Scientist: The target is transcription factor Pcc1 from Thermofilum pendens: MHASCACVSKSGAPLKAVVRVLGTEEEVSIIYRSLKPETEEVPRYRSKVSLSVEGGSLTLTIVSSKVSSLRASLNTYSRILLALLEIQGVVGEGARLRDSPPE

The starting nanobody is: QVQLVESGGGLVQAGGSLRLSCVVSGSISSYIFMGWYRQAPGKQRELVAAITPSGGTNYVDSVKGRFTISKDNAKKTVYLQMNSLKPEDTADYFCNLRLLSYTSPSVWGQGTQVTVSS

The predicted pose of the binder on its target:
């Protein structure tokens, strides 16, 4: 199972961050069911958060009008996602998905 | 502030059962999961079982089918039912609450010792 985070496109549109997790359909479905309620019950920093799954690809999309709001939302959902990956046994204690994003 | 108090550890013969409890004192805001970790002498601390607010559970492979994590929201308590215990389950067991806070991301209990004799 692999996870990645892509930087936002900024050509006059709202700011956008996309986080993708790749795995088997079963692996990503478990993460989706655990994460979906959290995206609906934690309206932080006036960002629009959506979550979708297609095959073995889980996609978290965060849209915001401000860089500060986007960064805060991204940090929050990245921490949730990392913890869910630890629960699934994909990421061991002390491991990281990639270098931590700048704060 | 939030504190975790574990109980239920002790000495048990192989094949026996124990039920660990972790009571959360203080107010709980949003959390990511509650879980049980263990650490045997000379080994690194490992995740044993975790439960999310939505009720999703996961276990390390060595305990699947033998251990069950559950929670009681009204009592602010997380349980670990440990059945068919083996000597290799001997460890200090720690409760963990993973928070959304930047400054205090985890709260840990002091641990409860489980010893399984052959």
């Amino acid at each position: 199972m692999h996870a990645s985070c892509a930087c936002v496109s900024k050509s006059g549109a709202p700011l956008k961050a996309v986080v993708r997790v790749l795995g088997t359909e079963e692996e990503v479905s478990i993460i989706y069911r655990s994460l979906k309620p959290e995206t609906e019950e934690v309206p932080r920093y006036r960002s629009k958060v959506s979550l979708s799954v297609e095959g073995g690809s889980l996609t978290l999309t965060i849209v915001s009008s401000k860089v500060s709001s986007l960064r805060a939302s991204l940090n929050t959902y990245s921490r949730i996602l990392l913890a869910l990956l630890e629960i699934q046994g994909v990421v061991g204690e002390g491991a990281r998905l990639r270098d931590s994003p700048p704060e | 502030q939030v504190q975790l108090v574990e109980s239920g550890g002790g000495l048990v013969q192989a094949g026996g059962s124990l039920r660990l409890s972790c009571v959360v004192s203080g107010s709980i805001s949003s959390y990511i999961f509650m879980g049980w970790y263990r650490q045997a002498p000379g080994k690194q601390r490992e995740l044993v079982a975790a439960i999310t607010p939505s009720g999703g559970t996961n276990y390390v492979d060595s305990v699947k089918g033998r251990f069950t994590i559950s929670k009681d929201n009204a009592k602010k308590t997380v349980y670990l039912q440990m059945n068919s215990l083996k000597p290799e389950d001997t460890a200090d067991y720690f409760c963990n609450l993973r928070l959304l806070s930047y400054t205090s991301p985890s709260v840990w209990g002091q641990g409860t010792q489980v010893t399984v004799s052959s």

Colleague: Every structure and binding effect here is inferred by computation rather than measured.

Scientist: Numbering sequentially along each chain, the first mutant changes the nanobody's glycine 56 to glutamine, in CDR2. What happens?

Colleague: The starting design has no reliable pose, so the glycine has no contacts to describe. The replacement is predicted to strengthen binding, and this mutant becomes the baseline. Gln56 rests against the target's Arg33 and Ser34, so a side chain here probably provides a foothold on that helix.

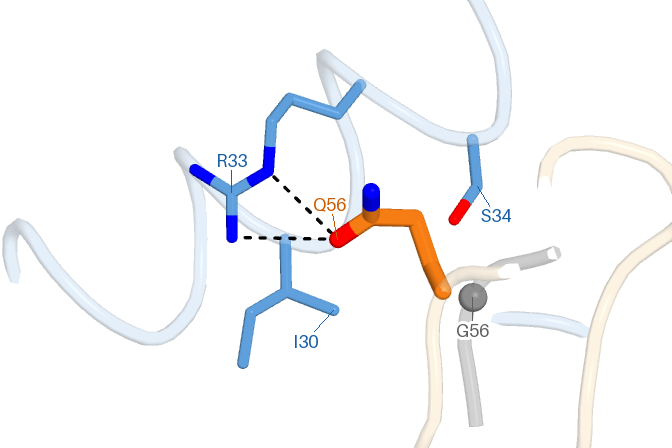
Glycine 56 to glutamine, with the old residue gray, the new one orange, and target Ile30, Arg33 and Ser34 blue. Throughout, dashed lines are the polar contacts of just the one model drawn; some don't hold up in repeat predictions, and the text doesn't count them.

Scientist: What about leucine 100 to glycine, in CDR3?

Colleague: Leu100 lies against the target's Ile80 and makes a backbone hydrogen bond to its Arg79. Predicted affinity is far lower, and the pose becomes uncertain. Glycine probably both removes a hydrophobic contact and loosens the loop.

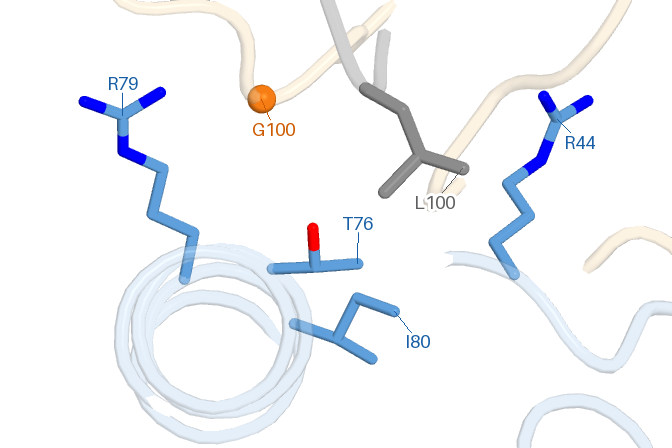
Leucine 100 to glycine, with target Thr76, Arg79 and Ile80.

Scientist: And leucine 100 to phenylalanine?

Colleague: That puts an aromatic ring where leucine meets target Arg79 and Ile80. The mutant scores below the baseline. It has no dependable pose, so I can only suggest that the ring fits poorly as the nanobody currently sits.

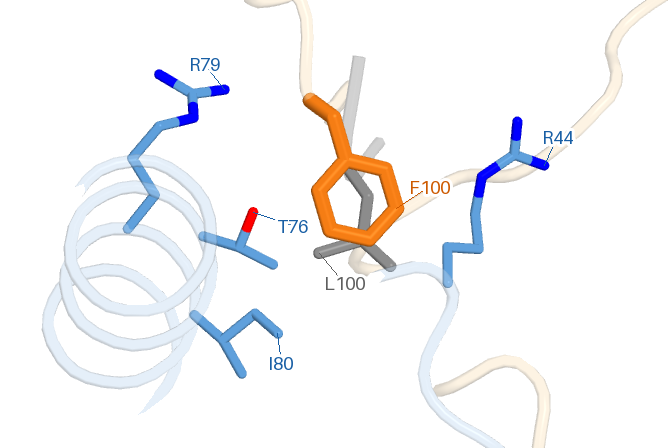
Leucine 100 to phenylalanine, with target Thr76, Arg79 and Ile80.

Scientist: Back in CDR2, what does threonine 52 to alanine do?

Colleague: Thr52 only grazes the target's Ser34, Leu84 and Ile87. The replacement is predicted to weaken binding and leaves the placement unclear. Threonine's hydroxyl or branched shape may matter more than those light contacts suggest.

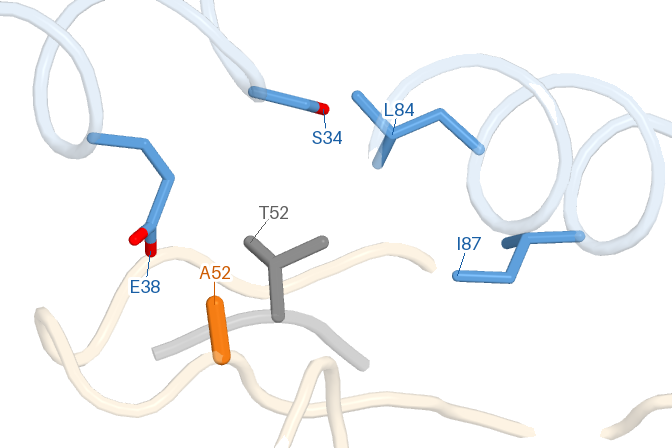
Threonine 52 to alanine, with target Ser34, Glu38, Leu84 and Ile87.

Scientist: Suppose glutamine 56 to threonine comes with leucine 100 to tryptophan.

Colleague: Gln56 contacts target Arg33 and Ser34, while Leu100 contacts target Arg79 and Ile80. The pair scores below the baseline, without a trustworthy pose. Threonine may be too short or tryptophan too bulky, but their effects cannot be separated.

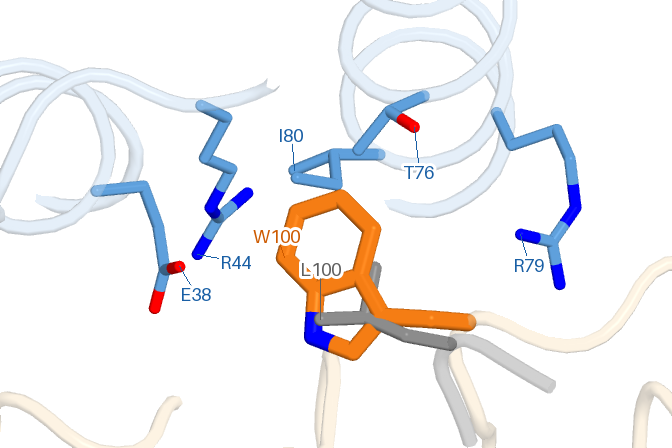
Leucine 100 to tryptophan, laid onto the baseline's pose, with target Thr76, Arg79 and Ile80.

Scientist: How does serine 54 to threonine fare?

Colleague: Ser54, in CDR2, brushes the target's Arg33, Ser34 and Pro37. Predicted affinity is essentially unchanged, so serine stays. Thr54 still skims target Arg33 and Pro37, and elsewhere the nanobody's Trp108 gains contact with target Pro102. The added methyl group seems to find little to do.

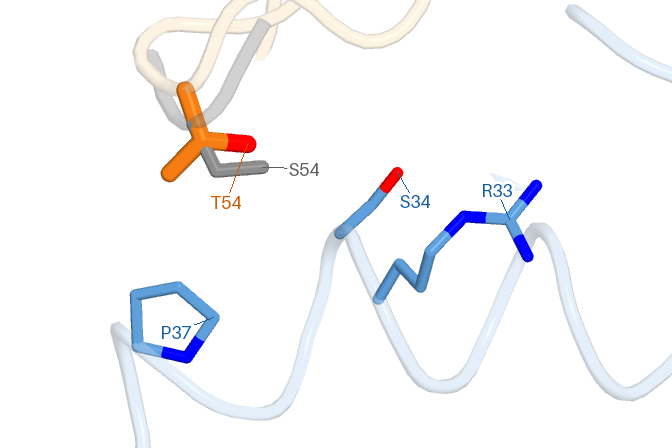
Serine 54 to threonine, with target Arg33, Ser34 and Pro37.

Scientist: What about leucine 100 to tyrosine plus tyrosine 102 to phenylalanine, both in CDR3?

Colleague: Tyr102 leans on target Arg79, while Leu100 engages that arginine and the neighbouring Ile80. Together the replacements are predicted to weaken binding. No clear pose emerges, so contacts cannot show which is responsible.

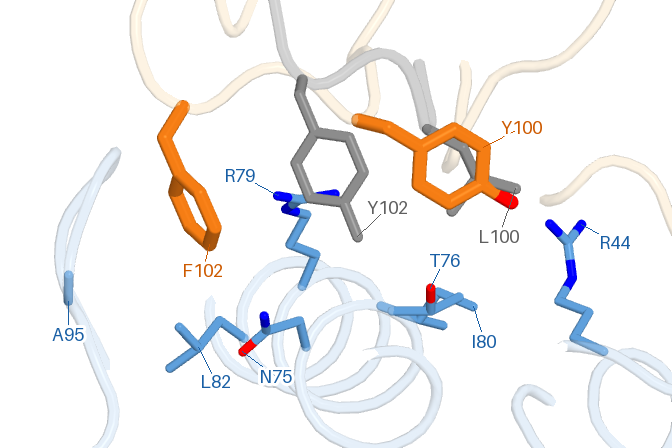
Leucine 100 to tyrosine and tyrosine 102 to phenylalanine, with target Asn75, Thr76, Arg79 and Ile80.

Scientist: And threonine 52 to tyrosine?

Colleague: The threonine sits lightly against target Ser34, Leu84 and Ile87. This mutant scores far below the baseline and cannot be placed reliably. The large ring may crowd the interface. Since alanine also loses ground, the position seems to suit something of threonine's size.

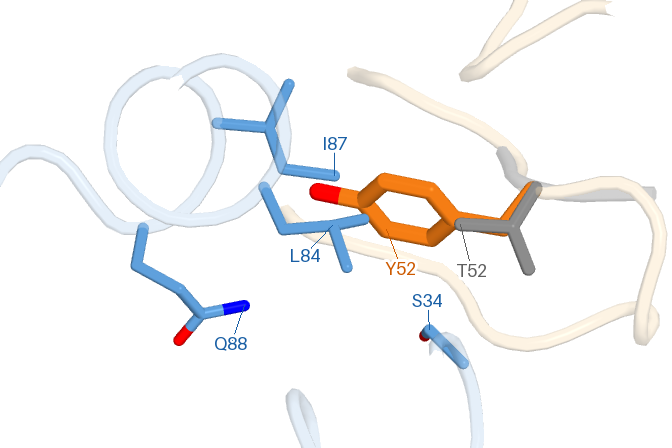
Threonine 52 to tyrosine, laid onto the baseline's pose, with target Ser34, Leu84 and Ile87.

Scientist: What comes of asparagine 58 to leucine, also in CDR2?

Colleague: Asn58 lies against target Ile87 and Gln88 and hydrogen-bonds to that isoleucine's backbone. Predicted affinity is lower with leucine, and the pose is in doubt. Leucine is similar in size but its side chain cannot hydrogen-bond, which may be the cost.

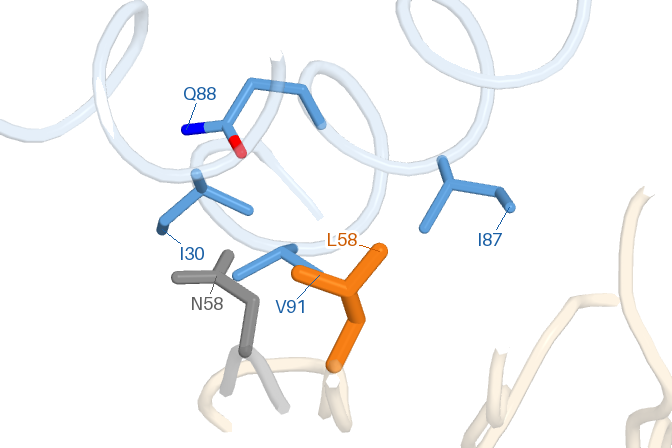
Asparagine 58 to leucine, with target Ile87, Gln88 and Val91.

Scientist: Take leucine 100 to glutamate together with tyrosine 102 to leucine.

Colleague: Both original residues touch target Arg79, and Leu100 also meets target Ile80. The combination scores below the baseline, with no settled pose. Glutamate could in principle pair with the arginine, but a charge beside the isoleucine may be costly, as may losing the tyrosine ring.

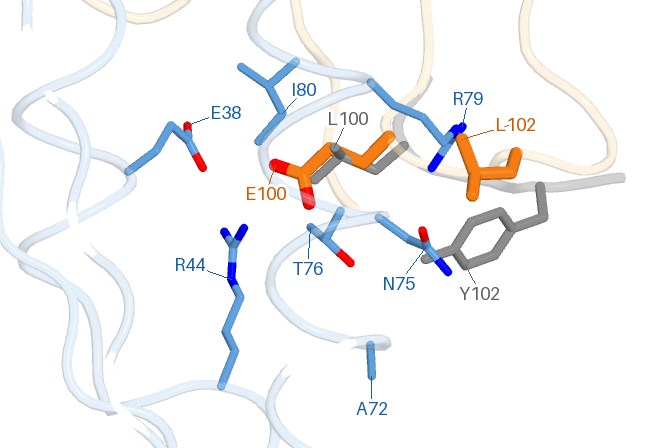
Leucine 100 to glutamate and tyrosine 102 to leucine, laid onto the baseline's pose, with target Arg44, Arg79 and Ile80.

Scientist: What about arginine 98 to histidine with tyrosine 102 to glutamine?

Colleague: In CDR3, Arg98 forms a salt bridge with target Glu86, and Tyr102 rests on target Arg79. These replacements are predicted to weaken binding, and the new contacts are uncertain. Histidine, shorter and mostly neutral, probably gives up the salt bridge, though the glutamine may also contribute.

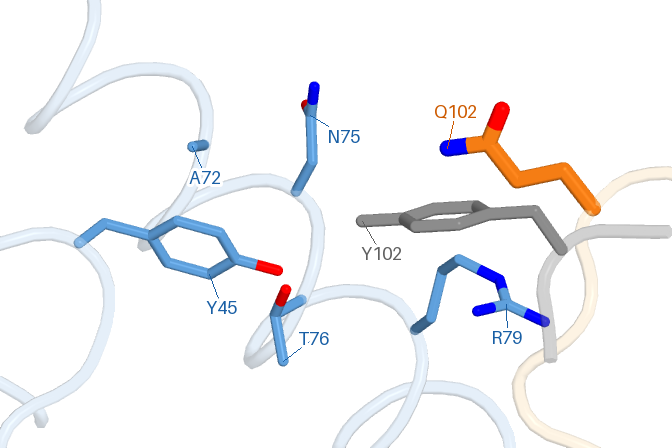
Tyrosine 102 to glutamine, with target Asn75, Thr76 and Arg79.

Scientist: How does alanine 50 to aspartate do?

Colleague: Ala50, in CDR2, sits against target Ile87. Predicted affinity is much lower, and no convincing pose remains. Pressing a carboxylate against that hydrophobic side chain would likely strip away its water without offering a polar partner.

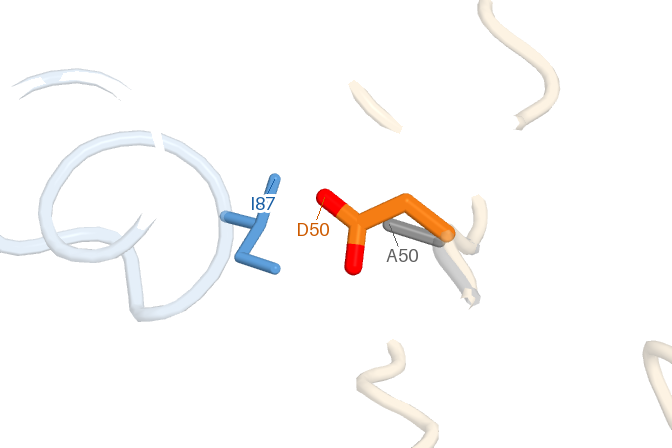
Alanine 50 to aspartate, laid onto the baseline's pose, with target Ile87.

Scientist: And asparagine 58 to arginine?

Colleague: The asparagine touches target Ile87 and Gln88, bonding to the former's backbone. The mutant scores about level with the baseline, so Asn58 stays. Arg58 touches both residues and hydrogen-bonds to target Gln88 instead, apparently trading one polar contact for a comparable one.

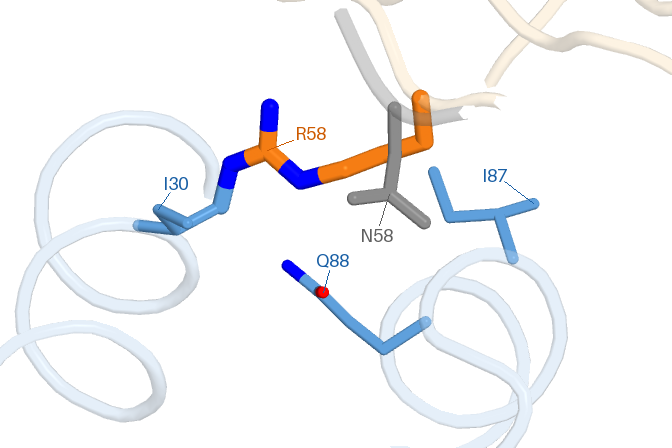
Asparagine 58 to arginine, with target Ile30, Ile87 and Gln88.

Scientist: What if asparagine 58 to tyrosine comes with leucine 100 to phenylalanine?

Colleague: Beforehand, Asn58 meets target Ile87 and Gln88, and Leu100 meets target Arg79 and Ile80. The pair is predicted to strengthen binding greatly, and both join Gln56 in the baseline.

The pose shifts. Tyr58 lies across target Leu84, Ile87 and Gln88. Phe100 nestles among target Val42, Thr76, Arg79 and Ile80, keeping the backbone hydrogen bond. The nanobody's Thr52 now hydrogen-bonds to target Glu38 and its Pro53 meets target Glu41, while its Ile32 and Leu47 leave target Ile80 and Ile87, respectively.

Phenylalanine alone scores below the previous baseline, so adding Tyr58 makes the difference, perhaps by favoring a pose in which both rings fit. Whether tyrosine would suffice alone is unknown.

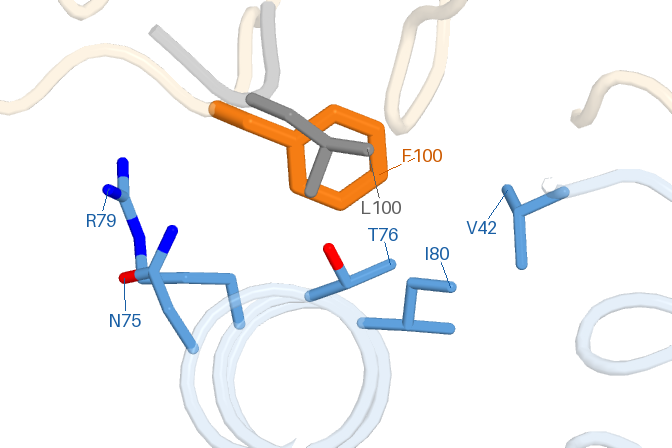
Leucine 100 to phenylalanine, with the old binder laid onto the new pose beside target Val42, Thr76, Arg79 and Ile80.

Scientist: In CDR1, what does phenylalanine 33 to methionine do?

Colleague: Phe33 presses against target Ala83 and Ile87. Predicted affinity is higher, and Met33 enters the baseline. It keeps both contacts, while the nanobody's Ala50 and framework Leu47 now reach target Ile87. The slimmer, flexible side chain probably lets its neighbours settle closer.

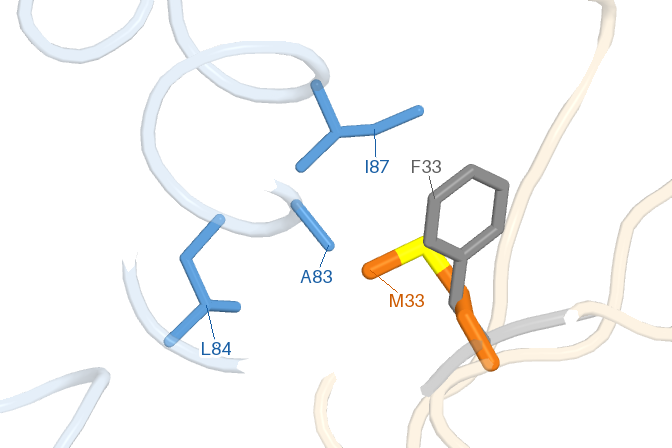
Phenylalanine 33 to methionine, with target Ala83, Leu84 and Ile87.

Scientist: What about glutamine 56 to serine?

Colleague: Gln56 now rests on target Ser34 and hydrogen-bonds both to its backbone and to target Glu38. The mutant scores far below the baseline. Ser56 only grazes target Pro37 and Glu38. Tyr58 gains a hydrogen bond to target Ser34, but the nanobody's Ala50, Pro53 and Phe100 lose target Ile87, Glu41 and Val42, respectively. Serine seems too short to bridge glutamine's partners, with effects across the interface.

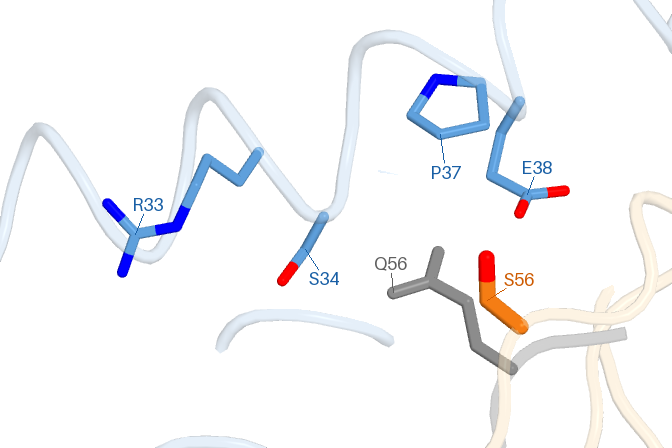
Glutamine 56 to serine, with target Ser34, Pro37 and Glu38.

Scientist: And glutamine 56 to glycine with phenylalanine 100 to leucine?

Colleague: Gln56 bridges target Ser34 and Glu38, while Phe100 contacts target Val42, Thr76, Arg79 and Ile80. Restoring these starting residues is predicted to weaken binding sharply. In a shifted pose, Gly56 merely skims the helix and Leu100 holds only target Arg79. The nanobody's Ile32, Met33 and Ser54 gain contacts, while Leu47, Ala50 and Pro53 lose some. Both the missing hydrogen bonds and the smaller hydrophobic surface plausibly contribute.

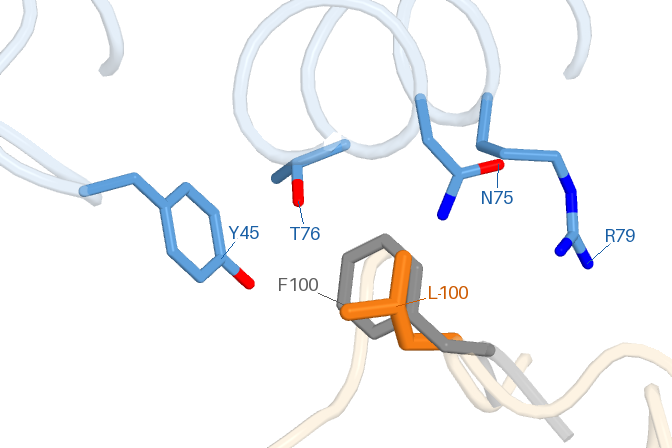
Phenylalanine 100 to leucine, with the old binder laid onto the new pose beside target Tyr45, Thr76 and Arg79.

Scientist: How about glutamine 56 to glycine with tyrosine 58 to histidine?

Colleague: Gln56 bonds to target Ser34 and Glu38. Tyr58 covers target Leu84, Ile87, Gln88 and Val91, hydrogen-bonding to Gln88. Predicted affinity is lower, so the baseline stands. The pose shifts, Gly56 makes only faint contact, and His58 keeps just target Ile87 and Gln88. The nanobody's Ile32, Ser54 and Thr57 gain contacts, while Leu47, Ala50 and Pro53 again lose some. Histidine probably covers the hydrophobic patch less well, but its effect is not isolated.

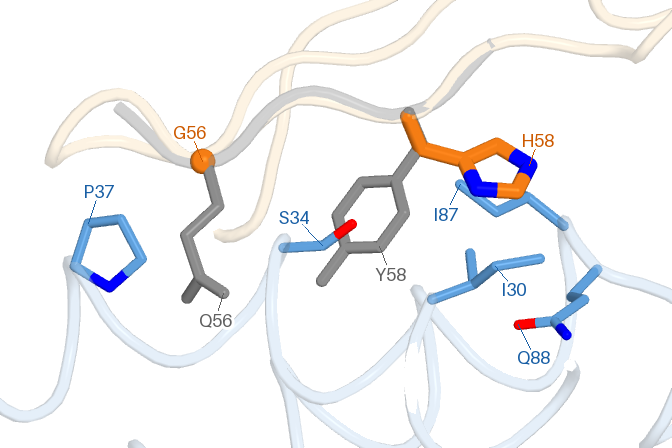
Tyrosine 58 to histidine and glutamine 56 to glycine, with the old binder laid onto the new pose beside target Ser34, Pro37, Ile87 and Gln88.

Scientist: Which design comes out best overall?

Colleague: The one carrying phenylalanine 33 to methionine, glycine 56 to glutamine, asparagine 58 to tyrosine and leucine 100 to phenylalanine. Its predicted affinity is far higher than the starting design's, and its interface is modelled with confidence.

Its sequence is: QVQLVESGGGLVQAGGSLRLSCVVSGSISSYIMMGWYRQAPGKQRELVAAITPSGQTYYVDSVKGRFTISKDNAKKTVYLQMNSLKPEDTADYFCNLRLFSYTSPSVWGQGTQVTVSS

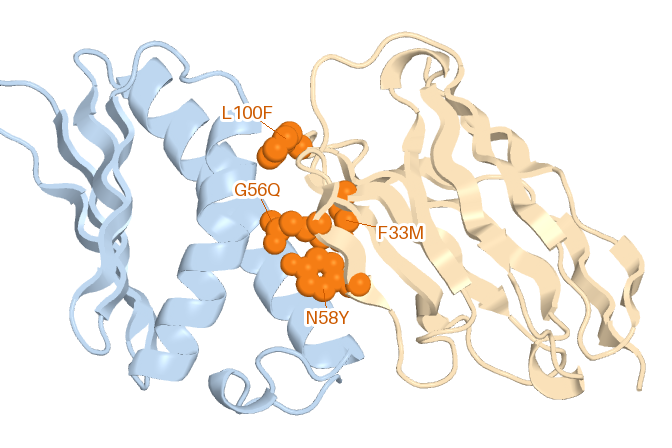
The whole final complex, with the target pale blue, the nanobody pale orange, and side chains that differ from the start as orange spheres.

Scientist: So what does this target want from a binder?

Colleague: The predictions favor hydrophobic cover around target Ile87, supplied by the nanobody's flexible Met33, small Ala50, framework Leu47 and Tyr58, whose side chain offers both a broad ring and a hydrogen bond.

Along the target helix from Ser34 to Glu41, they favor polar partners. The nanobody's Gln56 has the reach to bridge target Ser34 and Glu38, and its Thr52 and Ser54 also bond to that glutamate.

In CDR3, they favor keeping Arg98 opposite target Glu86, and backbone hydrogen bonds from Leu99 and Phe100 to target Arg79. The Phe100 ring covers target Val42 and Ile80, but is favored only alongside Tyr58, so a replacement that loses alone can merit another try in combination.

On the nanobody, the predictions argue most strongly against aspartate at 50, a bulky ring at 52, a short side chain at 56 and glycine at 100.